Fitting a nanobody to the charged helices of an ABC transporter ATPase

How does a protein grip a helical surface crowded with arginine and glutamate? Their charged tips are comfortable in water, so burying them costs energy unless the binder supplies suitable partners. That is the problem posed by this target, a sequence from the ATPase component of a bacterial ABC transporter.

Target: MGGYHDARGQQAQSLATKQSKVKSEADVAVTKAETVKRGSNKLSYNLQRELEGLPQRLEELEASLESLQAQVADASFFSQPHDHTQKVLADMAQAEQALEEAFERWEYLEALKNGA

Starting nanobody: DVQLVESGGGLVQPGGSLRLSCAYSGSISNIYAMDWYRQAPGKERELVAGIDPLPVPFADSTNYADSVKGRFTISRDSAKNTVYLQMNSLKPEDTAVYYCNAYVTGRYSSDDYWGQGTQVTVSS

In silico complex, binder last:
């Protein structure tokens, strides 16, 4: 259930849920593009908050990735301890994946907004 | 699943302070944001404060309802998987059940998880 309301997410958002039971009864994610029963105001608020925050989040992910890339490009990078260099490379891969996922999430949220 | 457990509520005199805690556990890697809400008798649940984790090196983003700005502070200790609400200069109008909420996202899903609440009573 989870009514889907564009309320700007303030005092109109109230939600009381039993997540474990709702999860098993609400069917798989195939039917729940944006869900909650109860607390539909919270979901409308959170969807708007997420969508409004995505430009800044994307910018910050890009900045984080650029910082990591600059570290890897430093001439002395591969002279550092292996544990450190592996951490930086892993963080960079995670940042790249997070950026791609944020763009996909943004596209999805825009589709939800336009489909209303 | 995400589980949330609030604690730290109680009875306090006006002008006093309390610190609420919300311990979160379970599938926590997809938590997009955490909030404190409150519900006073006969009123609808309202947002009090929220915290949006941001990637390193950026500080977490916070927001507050106007009625609590300057008096309440939300913070997060990721090592303890806990979000806090420091409540100072408490007023009788702050009396409510306080709920912790986690907004959890997947690629195509969005879910809210709620704790059971903790009572805060500010009484003269």
């Amino acid at each position: 259930m989870g009514g889907y309301h564009d309320a700007r997410g303030q005092q109109a958002q109230s939600l009381a849920t039993k997540q474990s039971k709702v999860k098993s009864e609400a069917d798989v994610a195939v039917t729940k593009a944006e869900t909650v029963k109860r607390g539909s105001n919270k979901l409308s608020y959170n969807l708007q908050r997420e969508l409004e925050g995505l430009p800044q989040r994307l910018e910050e992910l890009e900045a984080s990735l650029e910082s990591l890339q600059a570290q890897v490009a430093d001439a002395s990078f591969f002279s550092q301890p292996h544990d450190h260099t592996q951490k930086v490379l892993a963080d960079m891969a995670q940042a790249e994946q997070a950026l791609e996922e944020a763009f996909e999430r943004w596209e999805y949220l825009e589709a939800l907004k336009n489909g209303a | 699943d995400v589980q949330l457990v609030e604690s730290g509520g109680g009875l306090v005199q006006p002008g006093g302070s309390l610190r609420l805690s919300c311990a979160y556990s379970g599938s926590i890697s997809n938590i997009y944001a955490m909030d404190w809400y409150r519900q006073a008798p006969g009123k609808e649940r309202e947002l009090v404060a929220g915290i949006d984790p941001l990637p390193v090196p950026f500080a977490d983003s916070t927001n507050y309802a106007d009625s609590v700005k300057g008096r309440f502070t939300i913070s997060r200790d990721s090592a303890k998987n806990t979000v806090y609400l420091q409540m100072n200069s408490l007023k009788p109008e702050d009396t409510a059940v306080y709920y912790c909420n986690a907004y959890v996202t997947g690629r195509y899903s969005s879910d809210d998880y709620w704790g059971q609440g903790t009572q805060v009573t500010v009484s003269s």

All structures and binding effects here are computed rather than measured. Each variant is built on the best design so far and compared with it. Mutations are always in the binder, and numbering runs sequentially along each chain, not by an antibody scheme.

1. Problem: In the binder's CDR3 loop, S109 makes a backbone hydrogen bond to target R105, while D112 touches target K42 and hydrogen-bonds to target N46. Is S109Q/D112W a tighter or a looser binder? Solution: Looser, by prediction. Q109 keeps its bond, but W112 gives up the N46 bond and rests against target K37 and K42. Binder D35 also loses its salt bridge to K42, so lost polar contacts may outweigh the new packing.

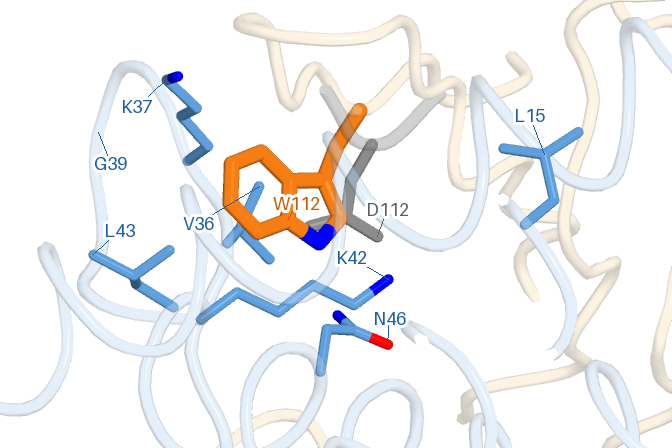
D112W near target K37, K42 and N46, with the old side chain gray, the new one orange and target residues blue. Each close-up shows one of several predicted models, with close polar atoms joined by dashes; the description keeps to bonds found in a majority of the models.

2. Problem: Binder Y32, in CDR1, lies against target E50 and R57, hydrogen-bonding to the latter, and D52, in CDR2, pairs with target R49. What does Y32K/D52G do to binding? Solution: It impairs predicted binding. K32 finds no lasting partner and G52 only grazes R49. Losing the ring, the salt bridge or both could be responsible.

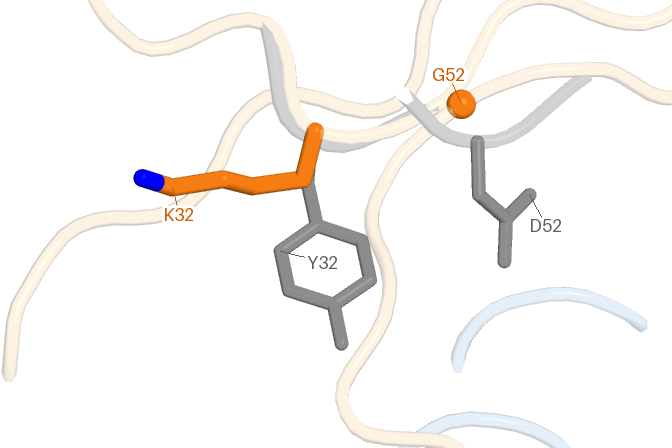
Y32K/D52G, with the old binder overlaid on the new pose and no target residue near enough to draw.

3. Problem: In CDR2, P55 just brushes target E60 and V56 has no stable contact. How would P55V/V56F change engagement with the target? Solution: It strengthens modelled engagement, and both mutations are carried forward. V55 meets target R57, while F56 makes a backbone hydrogen bond to R57 and lies against target L61 and A95. Covering more nonpolar surface probably helps.

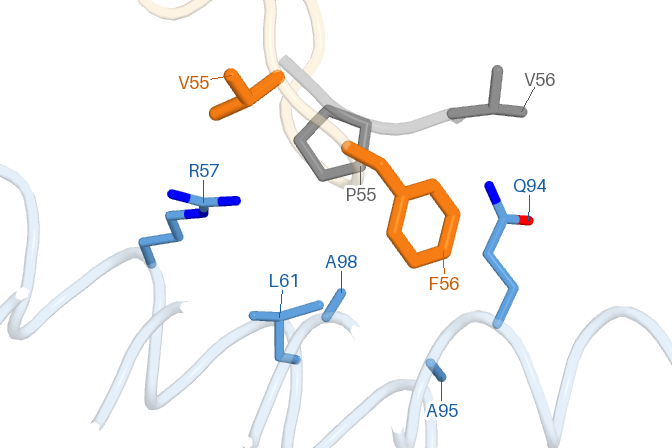
P55V/V56F with target R57, L61 and A95.

4. Problem: Binder S110 hydrogen-bonds to target R105, and D112 contacts target K42 and N46. Does S110P/D112E bind more tightly or more loosely? Solution: More loosely, in the model. E112 keeps the N46 bond, and P110 settles against target L47 and Y108. Proline lacks serine's hydroxyl and stiffens the backbone, either of which may hurt.

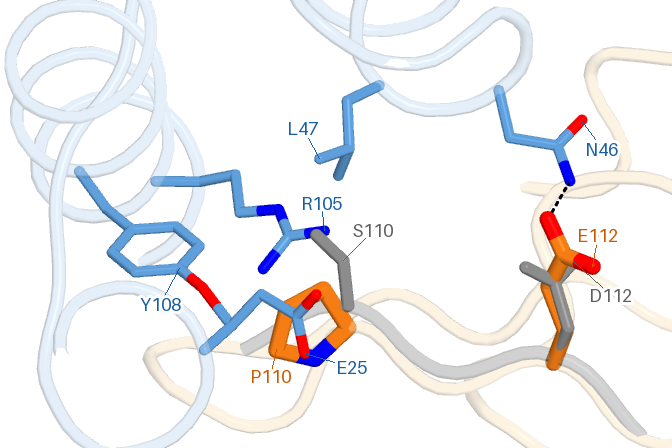
S110P/D112E with target N46, L47, R105 and Y108.

5. Problem: Binder F56 contacts target R57, L61 and A95, and R107 forms salt bridges with target E101 and E104. Explain what F56W/R107Y does to binding. Solution: Predicted binding is about unchanged, and the variant is not kept. W56 touches target Q94 and A95. Y107 still lies along the glutamates and hydrogen-bonds to target Q97, perhaps offsetting the lost charge pairing.

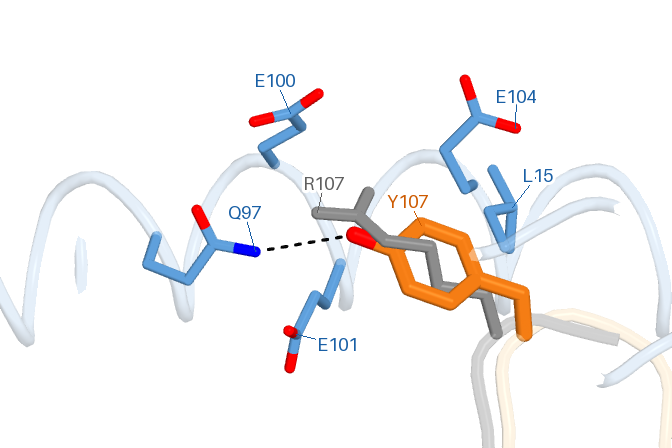
R107Y with target Q97, E101 and E104.

6. Problem: Binder V55 leans on target R57, while Y103, in CDR3, covers target N46 and E50 and hydrogen-bonds to E50. How would V55P/Y103L change engagement? Solution: It greatly weakens predicted engagement, leaving no reliable pose. The starting design accommodates P55, so suspicion falls on losing the tyrosine's ring and hydroxyl.

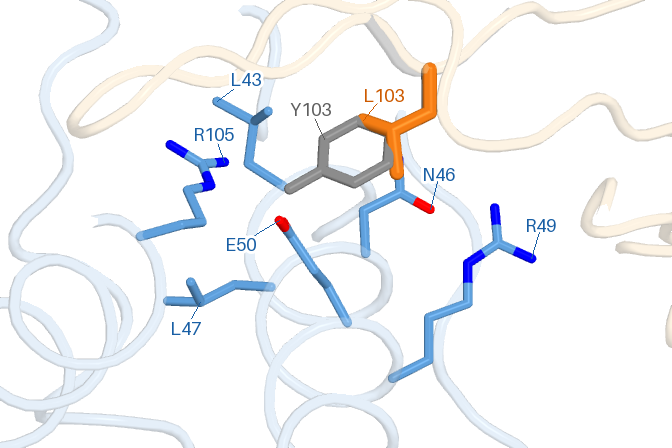
Y103L laid onto the earlier pose, near target N46 and E50.

7. Problem: Binder D35 forms salt bridges with target K42 and R49, and T105 rests on target R105. Is D35N/T105N tighter or looser? Solution: Neither; computed affinity roughly matches the best design so far, which stays. N35 hydrogen-bonds to target N46 and N105 to target E50, so neutral bonds may compensate for the salt bridges.

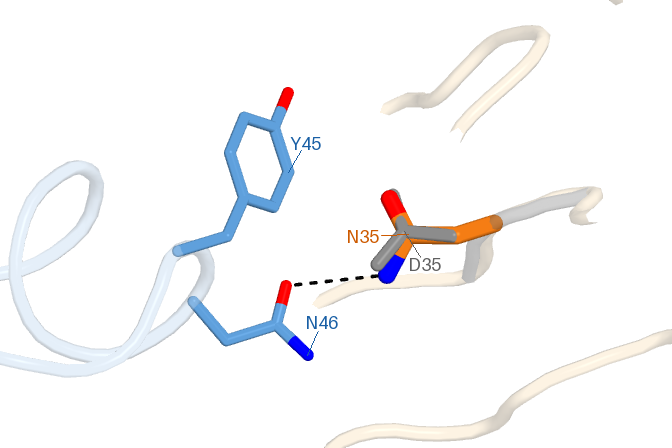
D35N with target Y45 and N46.

8. Problem: Binder Y103 sits on target N46 and E50, and R107 pairs with target E101 and E104. What does Y103L/R107D do to binding? Solution: It severely impairs predicted binding. There is no trustworthy pose to inspect, but placing an acid beside the glutamates plausibly compounds the loss of tyrosine.

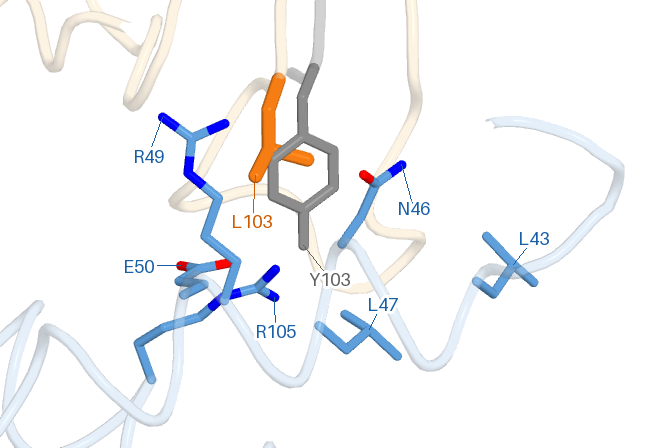
Y103L with target N46, E50 and R105.

9. Problem: Binder A33 skims target R49, and Y103 holds target N46 and E50. How would A33L/Y103T change engagement? Solution: Modelled engagement is much weaker, with no dependable pose. Threonine may be too short to replace tyrosine, and leucine may crowd R49.

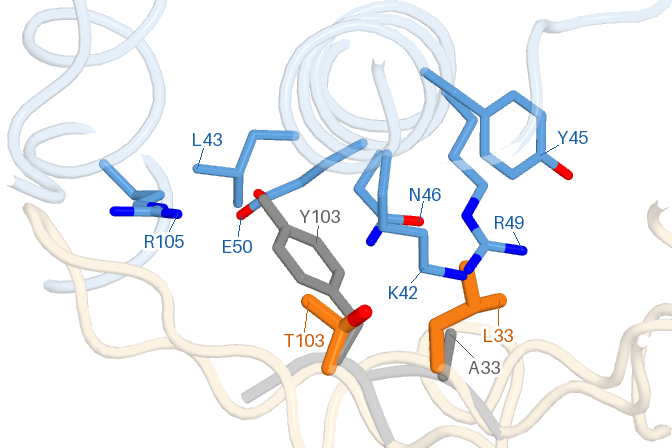
A33L/Y103T laid onto the earlier pose, near target N46, R49 and E50.

10. Problem: Binder Y32 now rests on target E50, and S110 hydrogen-bonds to target R105. Is Y32S/S110A a tighter or a looser binder? Solution: Far looser, by prediction. S32 has no persistent contact, A110 loses the hydrogen bond, and some CDR2 packing disappears as the pose shifts. Trimming both side chains seems to loosen the wider interface.

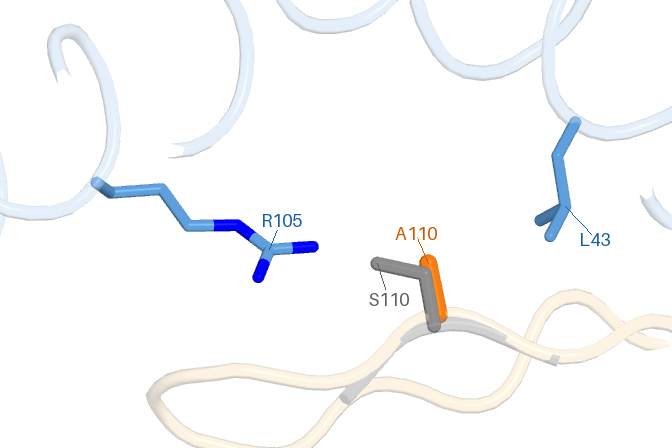
S110A with target L43 and R105.

11. Problem: Binder D35 pairs with target K42 and R49, while F58 lies across target Q56, R57 and E60. Explain what D35Y/F58D does to binding. Solution: It sharply impairs computed binding, and the pose is uncertain. Since asparagine is tolerated at 35, tyrosine's bulk or a new acid near E60 is a likelier cause than the missing salt bridges.

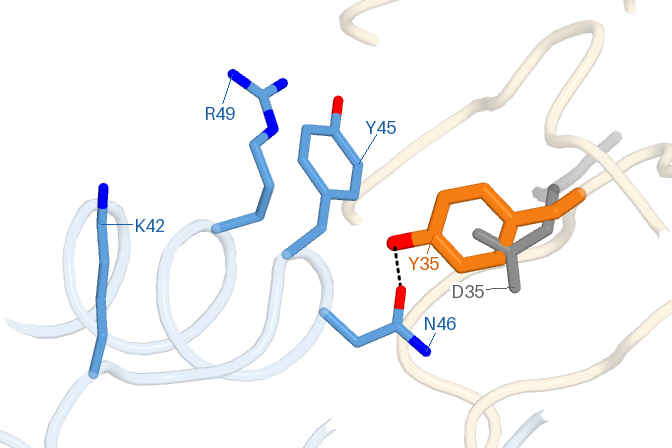
D35Y with target K42, Y45, N46 and R49.

12. Problem: Binder Y32 touches target E50, and binder Y108 meets target Y108 through packing and a backbone hydrogen bond. How would Y32D/Y108H change engagement? Solution: It is predicted to weaken greatly, and the binder cannot be placed with confidence. Repulsion between D32 and E50 is plausible, though histidine may contribute.

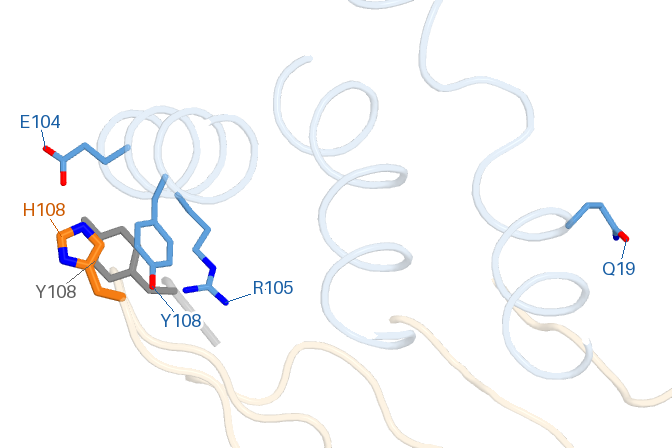
Y108H with target E104, R105 and Y108.

13. Problem: Binder P53 and L54 have no lasting target contacts in the best design so far. Is P53V/L54S tighter or looser? Solution: Tighter, by prediction, and both mutations are kept. V53 makes a backbone hydrogen bond to target R57, and S54 lightly brushes target R57 and E60. Binder V55 gains target E60 and L61, although F56 leaves target L61 and A95. Removing proline may let the loop settle better along the helix.

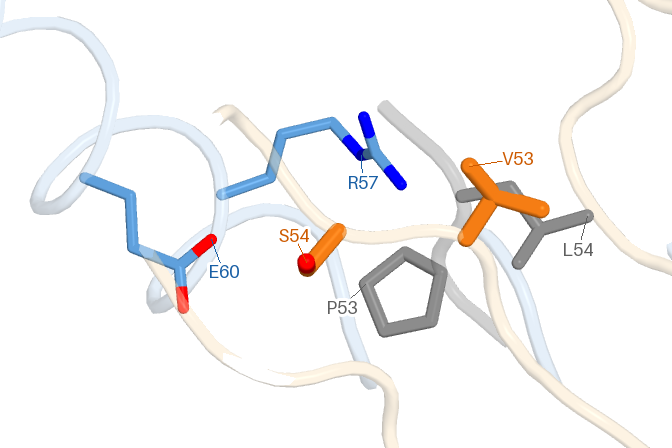
P53V/L54S with target R57 and E60.

14. Problem: Binder Y32 now lies against target E50 and R57 and hydrogen-bonds to the E50 backbone, while F58 touches target E60 and A63. What does Y32W/F58N do to binding? Solution: It enhances predicted binding, and both mutations are carried forward. W32 spreads over target E50, G53, L54 and R57. N58 has no steady partner, but binder S54 gains a hydrogen bond to E60. The broader ring probably suits the space over G53, which has no side chain, though neither mutation is tested alone.

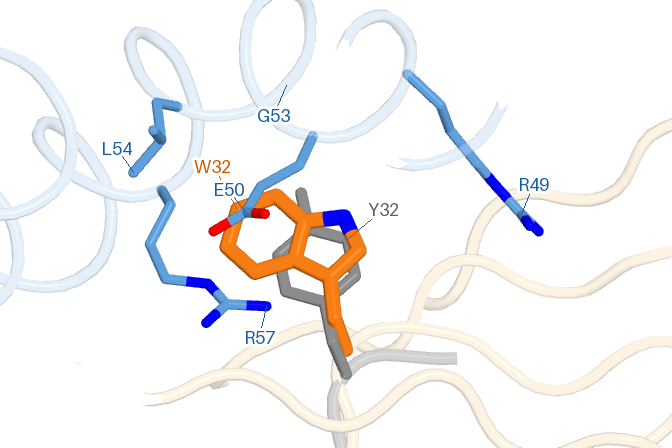
Y32W with target E50, G53, L54 and R57.

15. Problem: Binder W32 covers that patch around target G53, and binder Y108 rests on target Y108. How would W32Y/Y108H change engagement? Solution: It weakens modelled engagement. H108 keeps the old contacts and adds a hydrogen bond to target E104, whereas Y32 no longer reaches target G53 or L54. The smaller ring at 32 is thus the likelier cause.

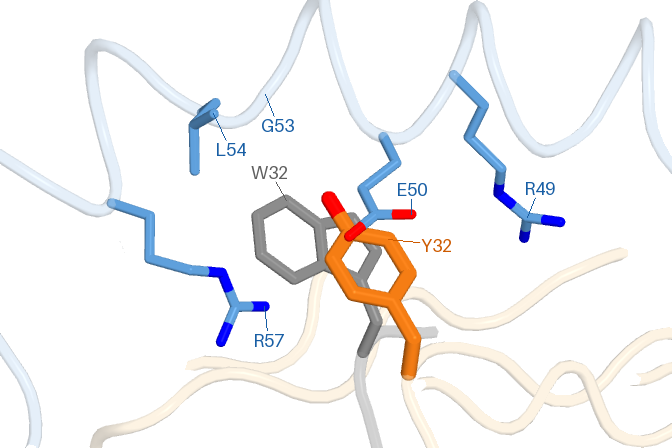
W32Y with target E50, G53, L54 and R57.

16. Problem: Binder Y108 contacts target Y108, and S110 hydrogen-bonds to target R105. Is Y108R/S110P tighter or looser? Solution: Looser, in the model. R108 finds no stable partner and P110 only grazes target L47. Binder T105 and G106 also lose contacts with R105, suggesting that CDR3 is partly unseated.

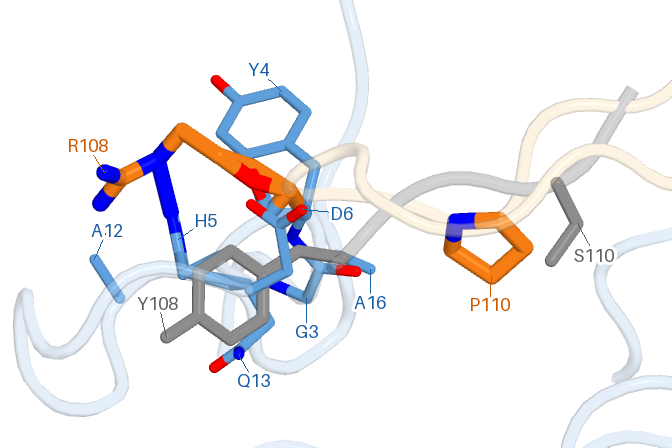
Y108R/S110P with target Y4, H5, D6 and Q13.

The best design overall carries Y32W/P53V/L54S/P55V/V56F/F58N. It is predicted to bind far better than the starting nanobody, with a confidently modelled interface.

Final nanobody: DVQLVESGGGLVQPGGSLRLSCAYSGSISNIWAMDWYRQAPGKERELVAGIDVSVFPNADSTNYADSVKGRFTISRDSAKNTVYLQMNSLKPEDTAVYYCNAYVTGRYSSDDYWGQGTQVTVSS

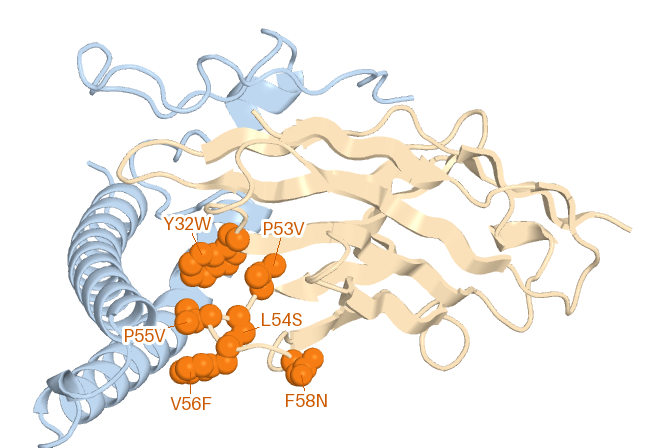
The final complex, with the target pale blue, the binder pale orange and side chains that differ from the start as orange spheres.

What does this target want from a binder? Because mutations come in pairs, preferences at single positions are inferences. The predictions favor aromatic rings around target E50: tryptophan at binder position 32, reaching over target G53 and L54, and tyrosine at 103, hydrogen-bonding to E50. In CDR2 they favor V53, S54, V55 and F56, which combine nonpolar packing with hydrogen bonds along the target helix from R57 to S64.

Polar partners complete the modelled interface. Binder D35 and D52 pair with target R49, R107 with target E101 and E104, S110 with target R105, and D112 with target N46, while binder Y108 lies against target Y108. Charge looks negotiable at 35 and 107, where asparagine and tyrosine respectively are tolerated. The predictions argue against small or charged residues at 32, nonaromatic ones at 103, and losing the serine at 110. More tentatively, they also disfavor added bulk at 33, 35 or 112 and acids at 58 or 107, which would face the target's glutamates.